# Mutational analysis of a minibinder against a STAS/SEC14 domain-containing protein

The target is a STAS/SEC14 domain-containing protein from *Cesiribacter*.

Target sequence: MSVLVAGEVLLQESYVEITYSSREKIIIARWKGFLTVEQTRRGCELMSKVIAEKGLSRHLSDHAELRILGREVQEYLVGTWFYEVERLGLRKIAVRVAADIFAKATVQKVNTEQQYGQLSITTFGSCDAAVKWLKQEEES

Starting binder sequence: SRAENMFRRHEYLFTMQVITGTVMLEKAQAERAANGATPAIDKEIADLEAYIPDQPDFMAEVKRKYLASQ

Structure prediction before any mutation:
């Protein structure tokens, strides 16, 4: 077992902090700035490894300090990473954005819970709301 | 379908980037108008304008990419 224990920082870079909360069983990425596809891939590949090793179904992506995701980053996420983690058992992704961005997304009805295959992806204006939603159990 | 899911995931991400960039740009422009131009705020505005994607052409390309693979 190469990855350990609740509340643990797994990667600390200028562009991302990845932590694992064993109590909540959530892998968390806090992204910062303008990401290159290489920076995104590095963080996302680590998270895939942890998701697979620990059987995780829930991810929090914190975009509060993130600028805009470029075209290549969007293509990597959609074409590679979302498919990969869905196959590994990930089921819920909460995307936290700044409160003013969330308010505008709400007016445009972009932030509603959306099911894309087996992944449910939902936008929130705070980490507290995101974690509350991630902790809800799925009825089967 | 898988292609429809990929398109809808990309549409979500892209729309969120347009919203994010618009909010950030409006705030930077308001700050510049209220407090005057500085190199930092001018750079932020230029960066945002360079990275906000052109919605109609980009999404049409994305749709073709995913649905043509079926």
């Amino acid at each position: 077992m190469s990855v350990l224990v609740a509340g643990e920082v797994l990667l600390q870079e200028s562009y991302v902090e990845i932590t694992y909360s064993s109590r909540e069983k959530i892998i968390i990425a806090r992204w910062k700035g303008f990401l290159t596809v290489e920076q995104t891939r590095r963080g996302c590949e680590l998270m895939s490894k942890v998701i697979a090793e620990k059987g995780l179904s829930r991810h929090l992506s914190d975009h509060a300090e993130l600028r805009i995701l470029g075209r290549e980053v969007q293509e990597y996420l959609v074409g590679t990473w979302f498919y990969e983690v869905e196959r590994l058992g990930l089921r819920k992704i909460a995307v936290r954005v700044a409160a003013d961005i969330f308010a505008k997304a709400t007016v445009q009805k972009v932030n509603t819970e959306q099911q894309y295959g087996q992944l449910s992806i939902t936008t929130f204006g705070s980490c507290d709301a995101a974690v509350k939603w991630l902790k809800q159990e799925e009825e089967s | 379908s898988r292609a429809e899911n990929m398109f809808r995931r990309h549409e979500y991400l892209f729309t969120m980037q347009v919203i994010t960039g618009t909010v950030m740009l409006e705030k930077a422009q308001a700050e510049r108008a209220a407090n005057g131009a500085t190199p930092a705020i001018d750079k932020e505005i230029a960066d945002l304008e360079a990275y906000i994607p052109d919605q109609p052409d980009f999404m049409a390309e994305v749709k073709r990419k995913y649905l043509a693979s079926q």

All structures and binding outcomes described here are computed predictions, and none comes from an experiment.

## 1. Binder position 6

The first mutant changes methionine 6 to alanine in the binder's first helix, where Met6 rests against target Val78. Predicted affinity is essentially unchanged, and the starting binder remains the parent sequence. Ala6 only grazes target Val78 and Tyr83, which suggests that the methionine contact contributes little here.

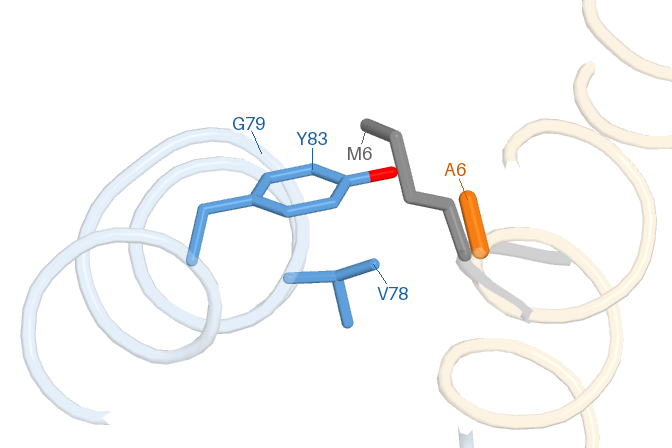
Methionine 6 to alanine beside target Val78, Gly79 and Tyr83, with the old side chain in gray, the new one in orange and target residues in blue. Throughout, dashed lines are the polar contacts of just the one model drawn; only those that persist from model to model count as bonds in the text.

## 2. Binder position 20

Further along that helix, threonine 20 to glutamate replaces a residue that touches target Ile101. The mutant has lower predicted affinity and is set aside. Glu20 still meets Ile101 but forms no salt bridge, and binder Gln17 loses contact with target Ile68. An unpaired charge is probably costly beside this nonpolar surface.

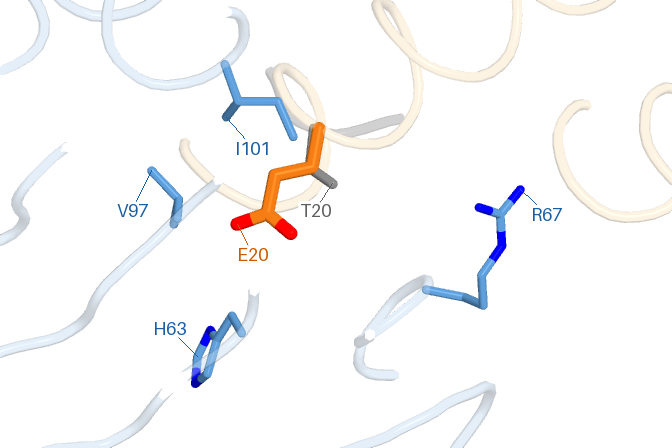
Threonine 20 to glutamate, with target His63, Arg67, Val97 and Ile101.

## 3. Binder position 51

In the second helix, tyrosine 51 to phenylalanine removes the hydroxyl from a ring lying against target Ile68. Predicted affinity is higher, and this mutant becomes the parent sequence. Phe51 keeps the Ile68 contact while packing shifts elsewhere: binder Leu13, Ile19 and Thr20 gain target Val78, Ile101 and Ile68, respectively, and some other contacts lapse. The benefit may come from this resettling of the first helix.

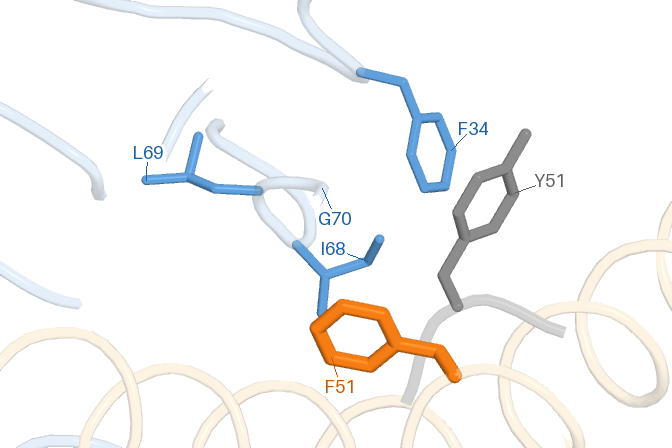
Tyrosine 51 to phenylalanine, with target Phe34, Ile68, Leu69 and Gly70.

## 4. Binder position 9

Arginine 9 to methionine alters a first-helix residue that lies against target Val78, Phe82 and Tyr116, pairs with Glu86 and hydrogen bonds to the Tyr116 backbone. Predicted affinity is lower, so the parent sequence stands. Met9 keeps the packing and also reaches target Gln114 and Ile121, but cannot make the polar bonds. In this background, the added packing apparently falls short of replacing them.

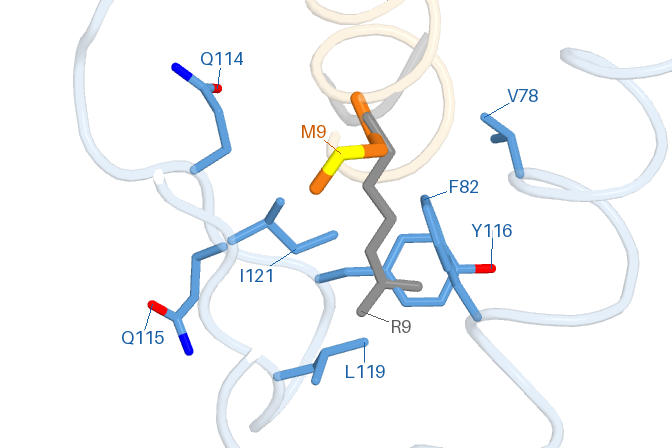
Arginine 9 to methionine, with target Val78, Phe82, Gln114, Tyr116 and Ile121.

## 5. Binder positions 5 and 24

This mutant combines asparagine 5 to aspartate with methionine 24 to glutamate, both in the first helix. Asn5 touches target Tyr116 and hydrogen bonds to the Gly117 backbone, while Met24 lies against target Phe34, Arg67 and Ile68. The pair lowers predicted affinity and is dropped. Asp5 preserves the asparagine's contacts, whereas Glu24 gives up Phe34 and Ile68 and forms a salt bridge with Arg67. This comparison alone cannot assign the loss to either mutation.

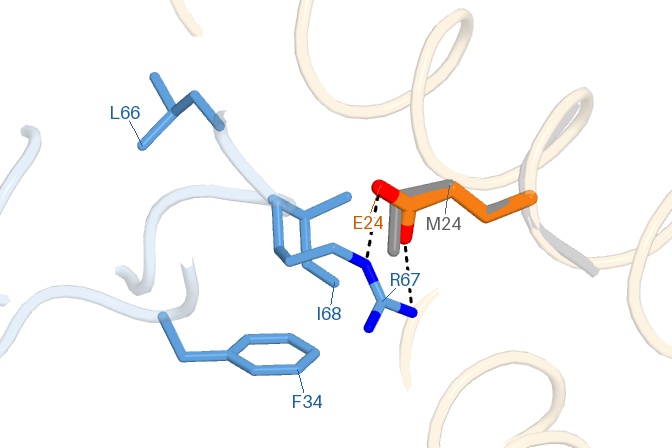
Methionine 24 to glutamate, with target Phe34, Leu66, Arg67 and Ile68.

## 6. Binder position 58

Phenylalanine 58 to tyrosine adds a hydroxyl to a second-helix ring resting on target Arg71, Gln74 and Glu75. Predicted affinity falls below that of the parent sequence, and Phe58 stays. Tyr58 hydrogen bonds to Glu75 but retains packing only with Arg71. A bond that competes with water may be worth less than broad contact along these side chains.

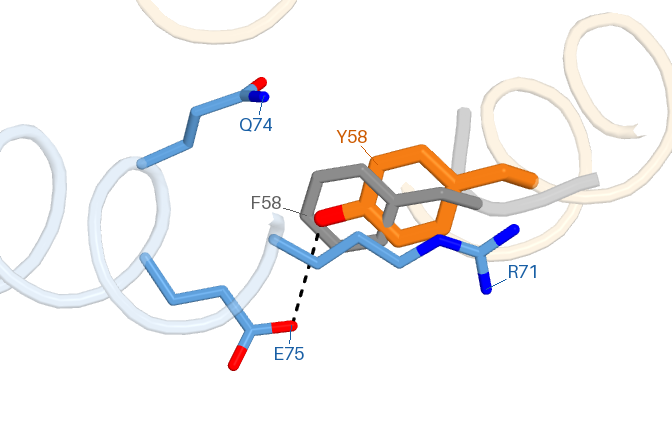
Phenylalanine 58 to tyrosine, with target Arg71, Gln74 and Glu75.

## 7. Binder positions 8 and 12

Arginine 8 to methionine and tyrosine 12 to arginine change successive turns of the first helix. Arg8 touches target Tyr116 and hydrogen bonds to Gln114 and the Gln115 backbone. Tyr12 sits against target Val110 and Ile121 and bonds to Thr123. With both mutations, predicted affinity is lower, and neither is kept. Met8 retains only Tyr116, while Arg12 bonds to target Thr112 and the Val110 backbone but leaves Ile121 and Thr123. Losses at either position could be responsible.

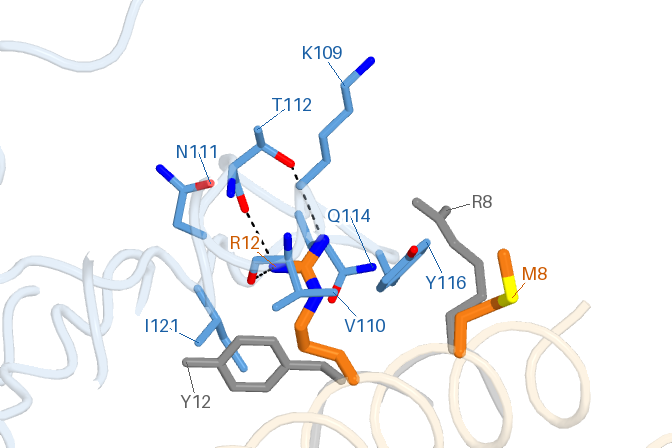
Tyrosine 12 to arginine and arginine 8 to methionine, with target Val110, Thr112, Gln114, Tyr116 and Ile121.

## 8. Binder positions 16 and 58

Methionine 16 to lysine is paired with phenylalanine 58 to tryptophan. Met16, midway along the first helix, contacts target Ala105 and Val110, and Phe58 covers target Arg71, Gln74 and Glu75. Predicted affinity is far lower, leaving the parent sequence in place. Trp58 keeps the same partners, but Lys16 moves to target Val95 and a hydrogen bond with His63. Burying a charge in a nonpolar site is a plausible cause, although the bulkier tryptophan cannot be excluded.

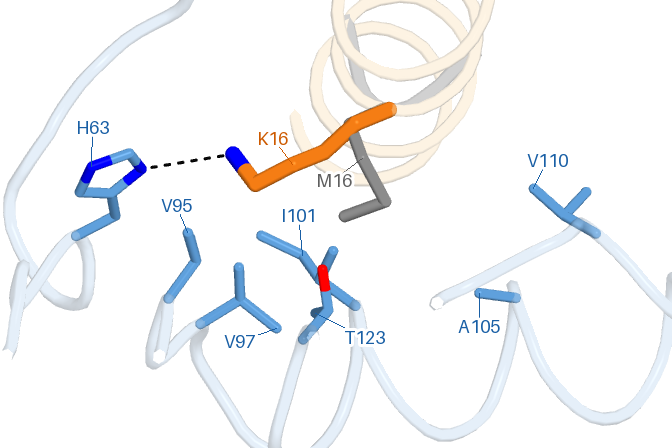
Methionine 16 to lysine, with target His63, Val95, Ala105 and Val110.

## 9. Binder positions 51 and 61

The second helix receives phenylalanine 51 to alanine and glutamate 61 to tyrosine. Phe51 touches target Ile68, and Glu61 forms a salt bridge with target Arg71. The result is lower predicted affinity, and the mutant is discarded. Ala51 still reaches Ile68, while Tyr61 lies against target Arg71 and Glu75, hydrogen bonding to the latter. The missing ring at position 51, the lost charge pair or both may account for the decline.

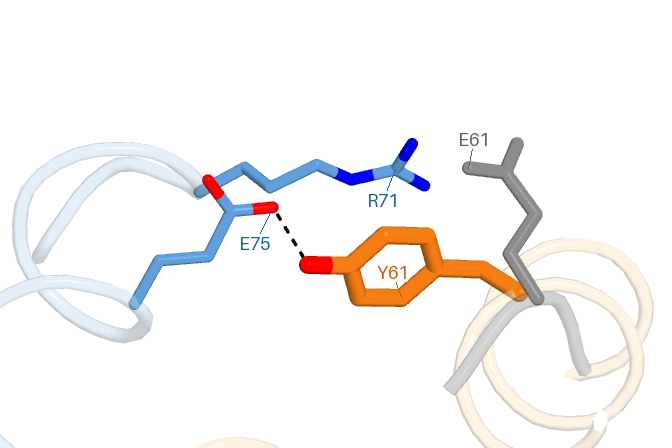
Glutamate 61 to tyrosine, with target Arg71 and Glu75.

## 10. Binder position 24

Methionine 24 to glutamate is now made alone, replacing the side chain that spans target Phe34, Arg67 and Ile68. Predicted affinity is lower, so Met24 is retained. Glu24 again contacts only Arg67, with which it forms a salt bridge. Binder Leu48 also loses target Ile68, and binder Asp54 loses its pairing with target Arg71. In this parent sequence, the new salt bridge seems not to repay those losses.

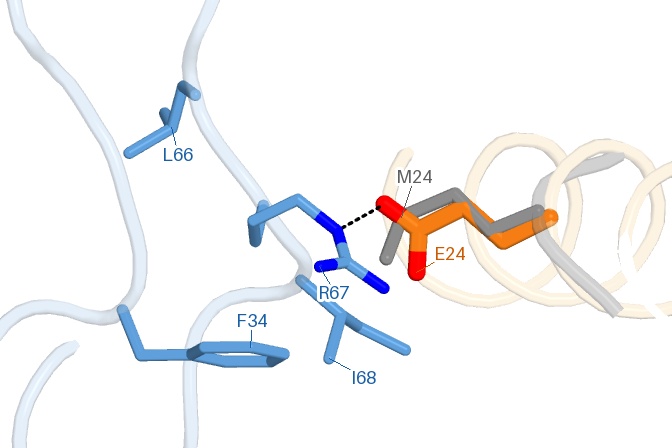
Methionine 24 to glutamate, beside target Phe34, Leu66, Arg67 and Ile68.

## 11. Binder position 5

Asparagine 5 to aspartate is likewise made alone, at the residue that meets target Tyr116 and the Gly117 backbone. The mutation lowers predicted affinity and is not carried forward. Asp5 keeps the same interactions, so local contacts do not explain the result. The added charge may be unfavorable near backbone carbonyls, or shifts in packing elsewhere may matter.

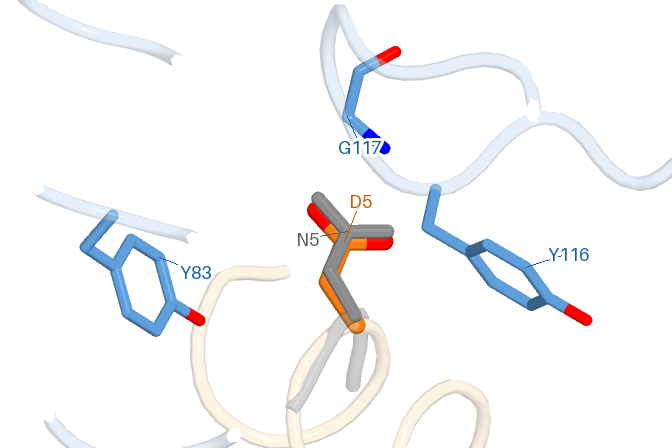
Asparagine 5 to aspartate, with target Tyr83, Tyr116 and Gly117.

## 12. Binder positions 51 and 65

Phenylalanine 51 to tyrosine restores the starting residue, alongside lysine 65 to aspartate later in the second helix. Phe51 contacts target Ile68, whereas Lys65 has no persistent partner on the target. Predicted affinity is higher, making this mutant the new parent sequence. Tyr51 touches target Ile68 and Leu69 and hydrogen bonds to the Leu69 backbone, while Asp65 makes no lasting contact. The new bond may help, but tyrosine was less favorable than phenylalanine when Lys65 was present, which points to an indirect contribution from Asp65.

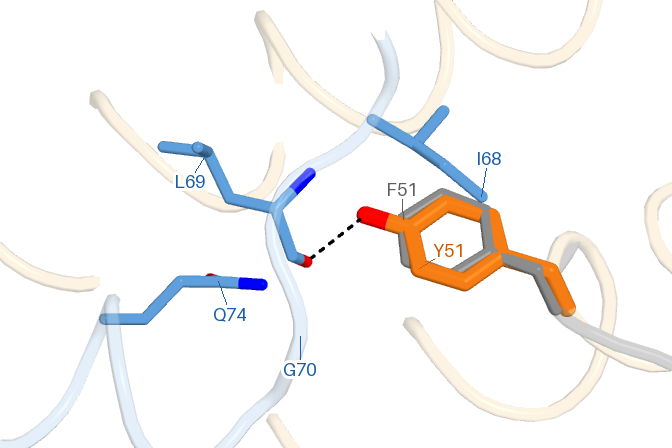
Phenylalanine 51 to tyrosine, with target Ile68, Leu69, Gly70 and Gln74.

## 13. Binder positions 10 and 17

Histidine 10 to valine and glutamine 17 to leucine make the first helix more hydrophobic. His10 rests on target Glu75 and Val78, and Gln17 touches target Leu69 and hydrogen bonds to its backbone. Predicted affinity drops sharply, and the parent sequence is kept. Val10 holds only Val78, while Leu17 meets target Leu69 and Gln74 without the hydrogen bond. Covering a backbone group while removing its partner is probably costly, though the two mutations are not separated.

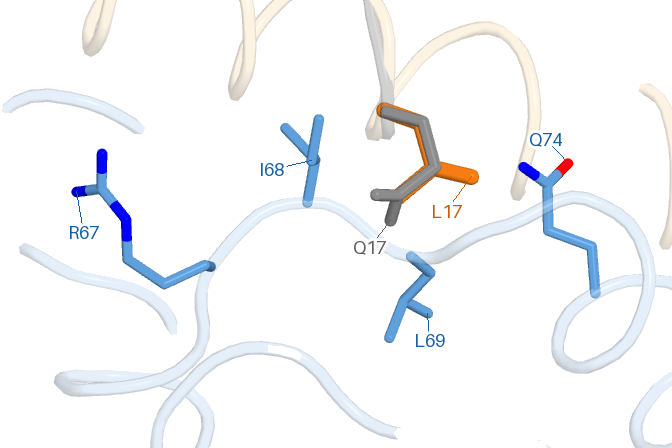
Glutamine 17 to leucine, with target Arg67, Ile68, Leu69 and Gln74.

## 14. Binder positions 9 and 24

Arginine 9 to methionine and methionine 24 to glutamate are combined in the current parent sequence. Here Arg9 engages target Val78, Phe82, Glu86 and Tyr116, and Met24 touches target Arg67 and Ile68. Predicted affinity stays about level, and the pair is not adopted. Met9 exchanges polar bonds for contact with target Gln114 and Ile121. Glu24 pairs with Arg67 and now also bonds to the Ile68 backbone. Each mutation was unfavorable in the previous parent sequence, so their cost appears to depend on context.

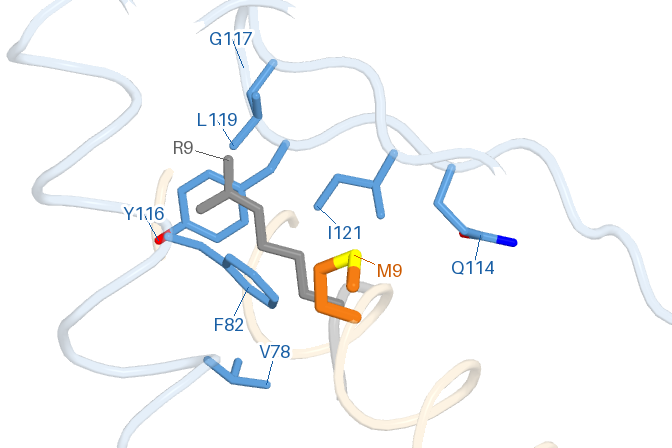
Arginine 9 to methionine, among target Val78, Phe82, Gln114, Tyr116 and Ile121.

## 15. Binder positions 21 and 23

This first-helix mutant carries glycine 21 to histidine and valine 23 to threonine. Gly21 scarcely reaches target Ile68, and Val23 sits against target Ile101 and Lys104. Much lower predicted affinity rules the pair out. His21 now contacts Ile68 and Thr23 keeps the valine's partners, but binder Leu48 loses Ile68 and binder Ile19 loses Ile101. Crowding by histidine or a hydroxyl in a nonpolar contact could each contribute.

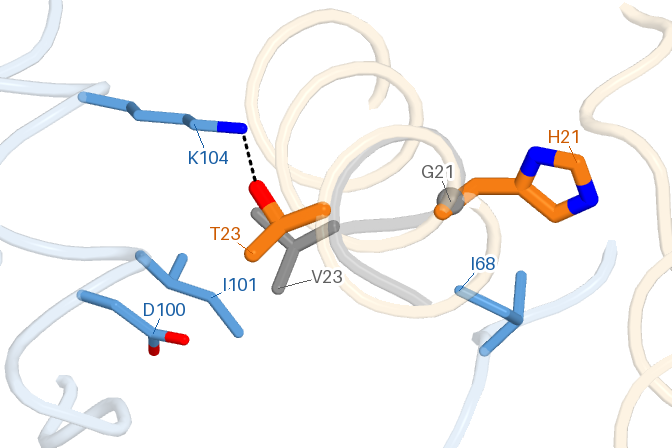
Valine 23 to threonine and glycine 21 to histidine, with target Ile68, Asp100, Ile101 and Lys104.

## 16. Binder position 9

Arginine 9 to methionine is made alone in the current parent sequence, where Arg9 bonds to target Glu86 and the Tyr116 backbone and lies along Val78, Phe82 and Tyr116. There is little change in predicted affinity, and Arg9 stays. Met9 has the same partners as in mutant 4, including target Gln114 and Ile121, so its own contacts do not explain the differing outcomes. Nonpolar packing can apparently substitute for the polar bonds in some backgrounds.

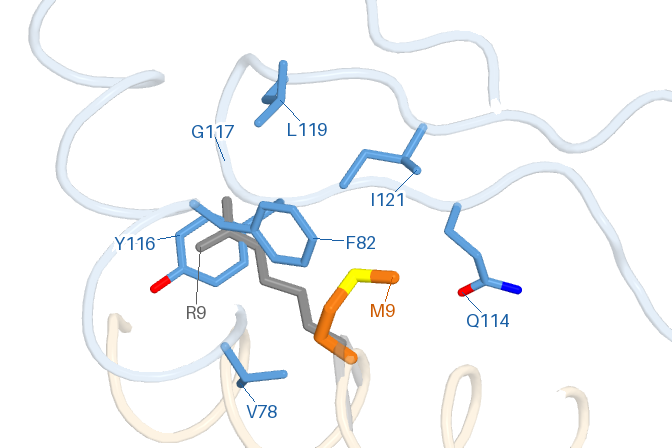
Arginine 9 to methionine, beside target Val78, Phe82, Tyr116, Leu119 and Ile121.

## 17. Binder positions 6 and 23

Methionine 6 to phenylalanine and valine 23 to asparagine alter distant parts of the first helix. Met6 touches target Val78 and Tyr83, and Val23 touches target Ile101 and Lys104. Predicted affinity is far lower, and neither mutation is retained. Phe6 keeps only Val78. Asn23 adds hydrogen bonds to target Asp100 and Lys104, yet binder Ile19 loses Ile101 and Lys104. As in mutant 15, a polar residue at position 23 may disturb nearby packing, but its effect is not isolated.

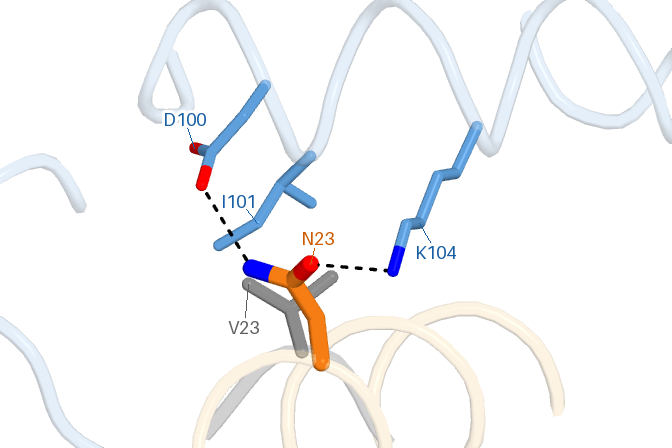
Valine 23 to asparagine, with target Asp100, Ile101 and Lys104.

## The resulting design and the target's preferences

The best design is mutant 12: SRAENMFRRHEYLFTMQVITGTVMLEKAQAERAANGATPAIDKEIADLEAYIPDQPDFMAEVKRDYLASQ

Its interface is modelled with confidence, and its predicted affinity is far higher than that of the starting binder. Because position 51 returns to tyrosine, the only net mutation is lysine 65 to aspartate. Direct contacts cannot explain this gain, since Asp65 has no stable partner on the target. An effect on overall charge or on the seating of the helices is possible.

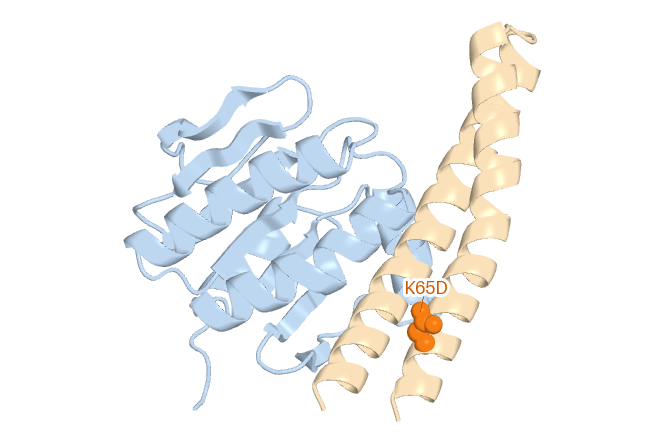
The final complex, with the target in pale blue, the binder in pale orange and the lysine 65 to aspartate mutation as orange spheres.

The predictions favor a first helix with a largely nonpolar face. Binder Leu13 lies against target Leu77 and Val78, binder Tyr12 against target Val110 and Ile121, and binder Met16, Ile19, Thr20 and Val23 over the target surface around Ile101 and Ala105. Neutral hydrogen bonding groups complete this face, with binder Asn5 and Gln17 reaching the target backbone and Tyr12 reaching target Thr123. Arginine at binder position 9 and methionine at 24 are the safer choices, although alternatives are tolerated in one background, and position 6 accepts alanine in the starting binder.

On the second helix, the predictions favor an aromatic ring at position 51 against target Ile68, phenylalanine at 58, acidic residues at 54 and 61 facing target Arg71, and aspartate at 65. They disfavor a negative charge at binder positions 5 and 20. With less certainty, because the evidence comes from paired mutations, they also argue against lysine at 16, leucine at 17, a bulky residue at 21 and a polar one at 23. Throughout, trading established packing for a new hydrogen bond or salt bridge does not raise predicted affinity.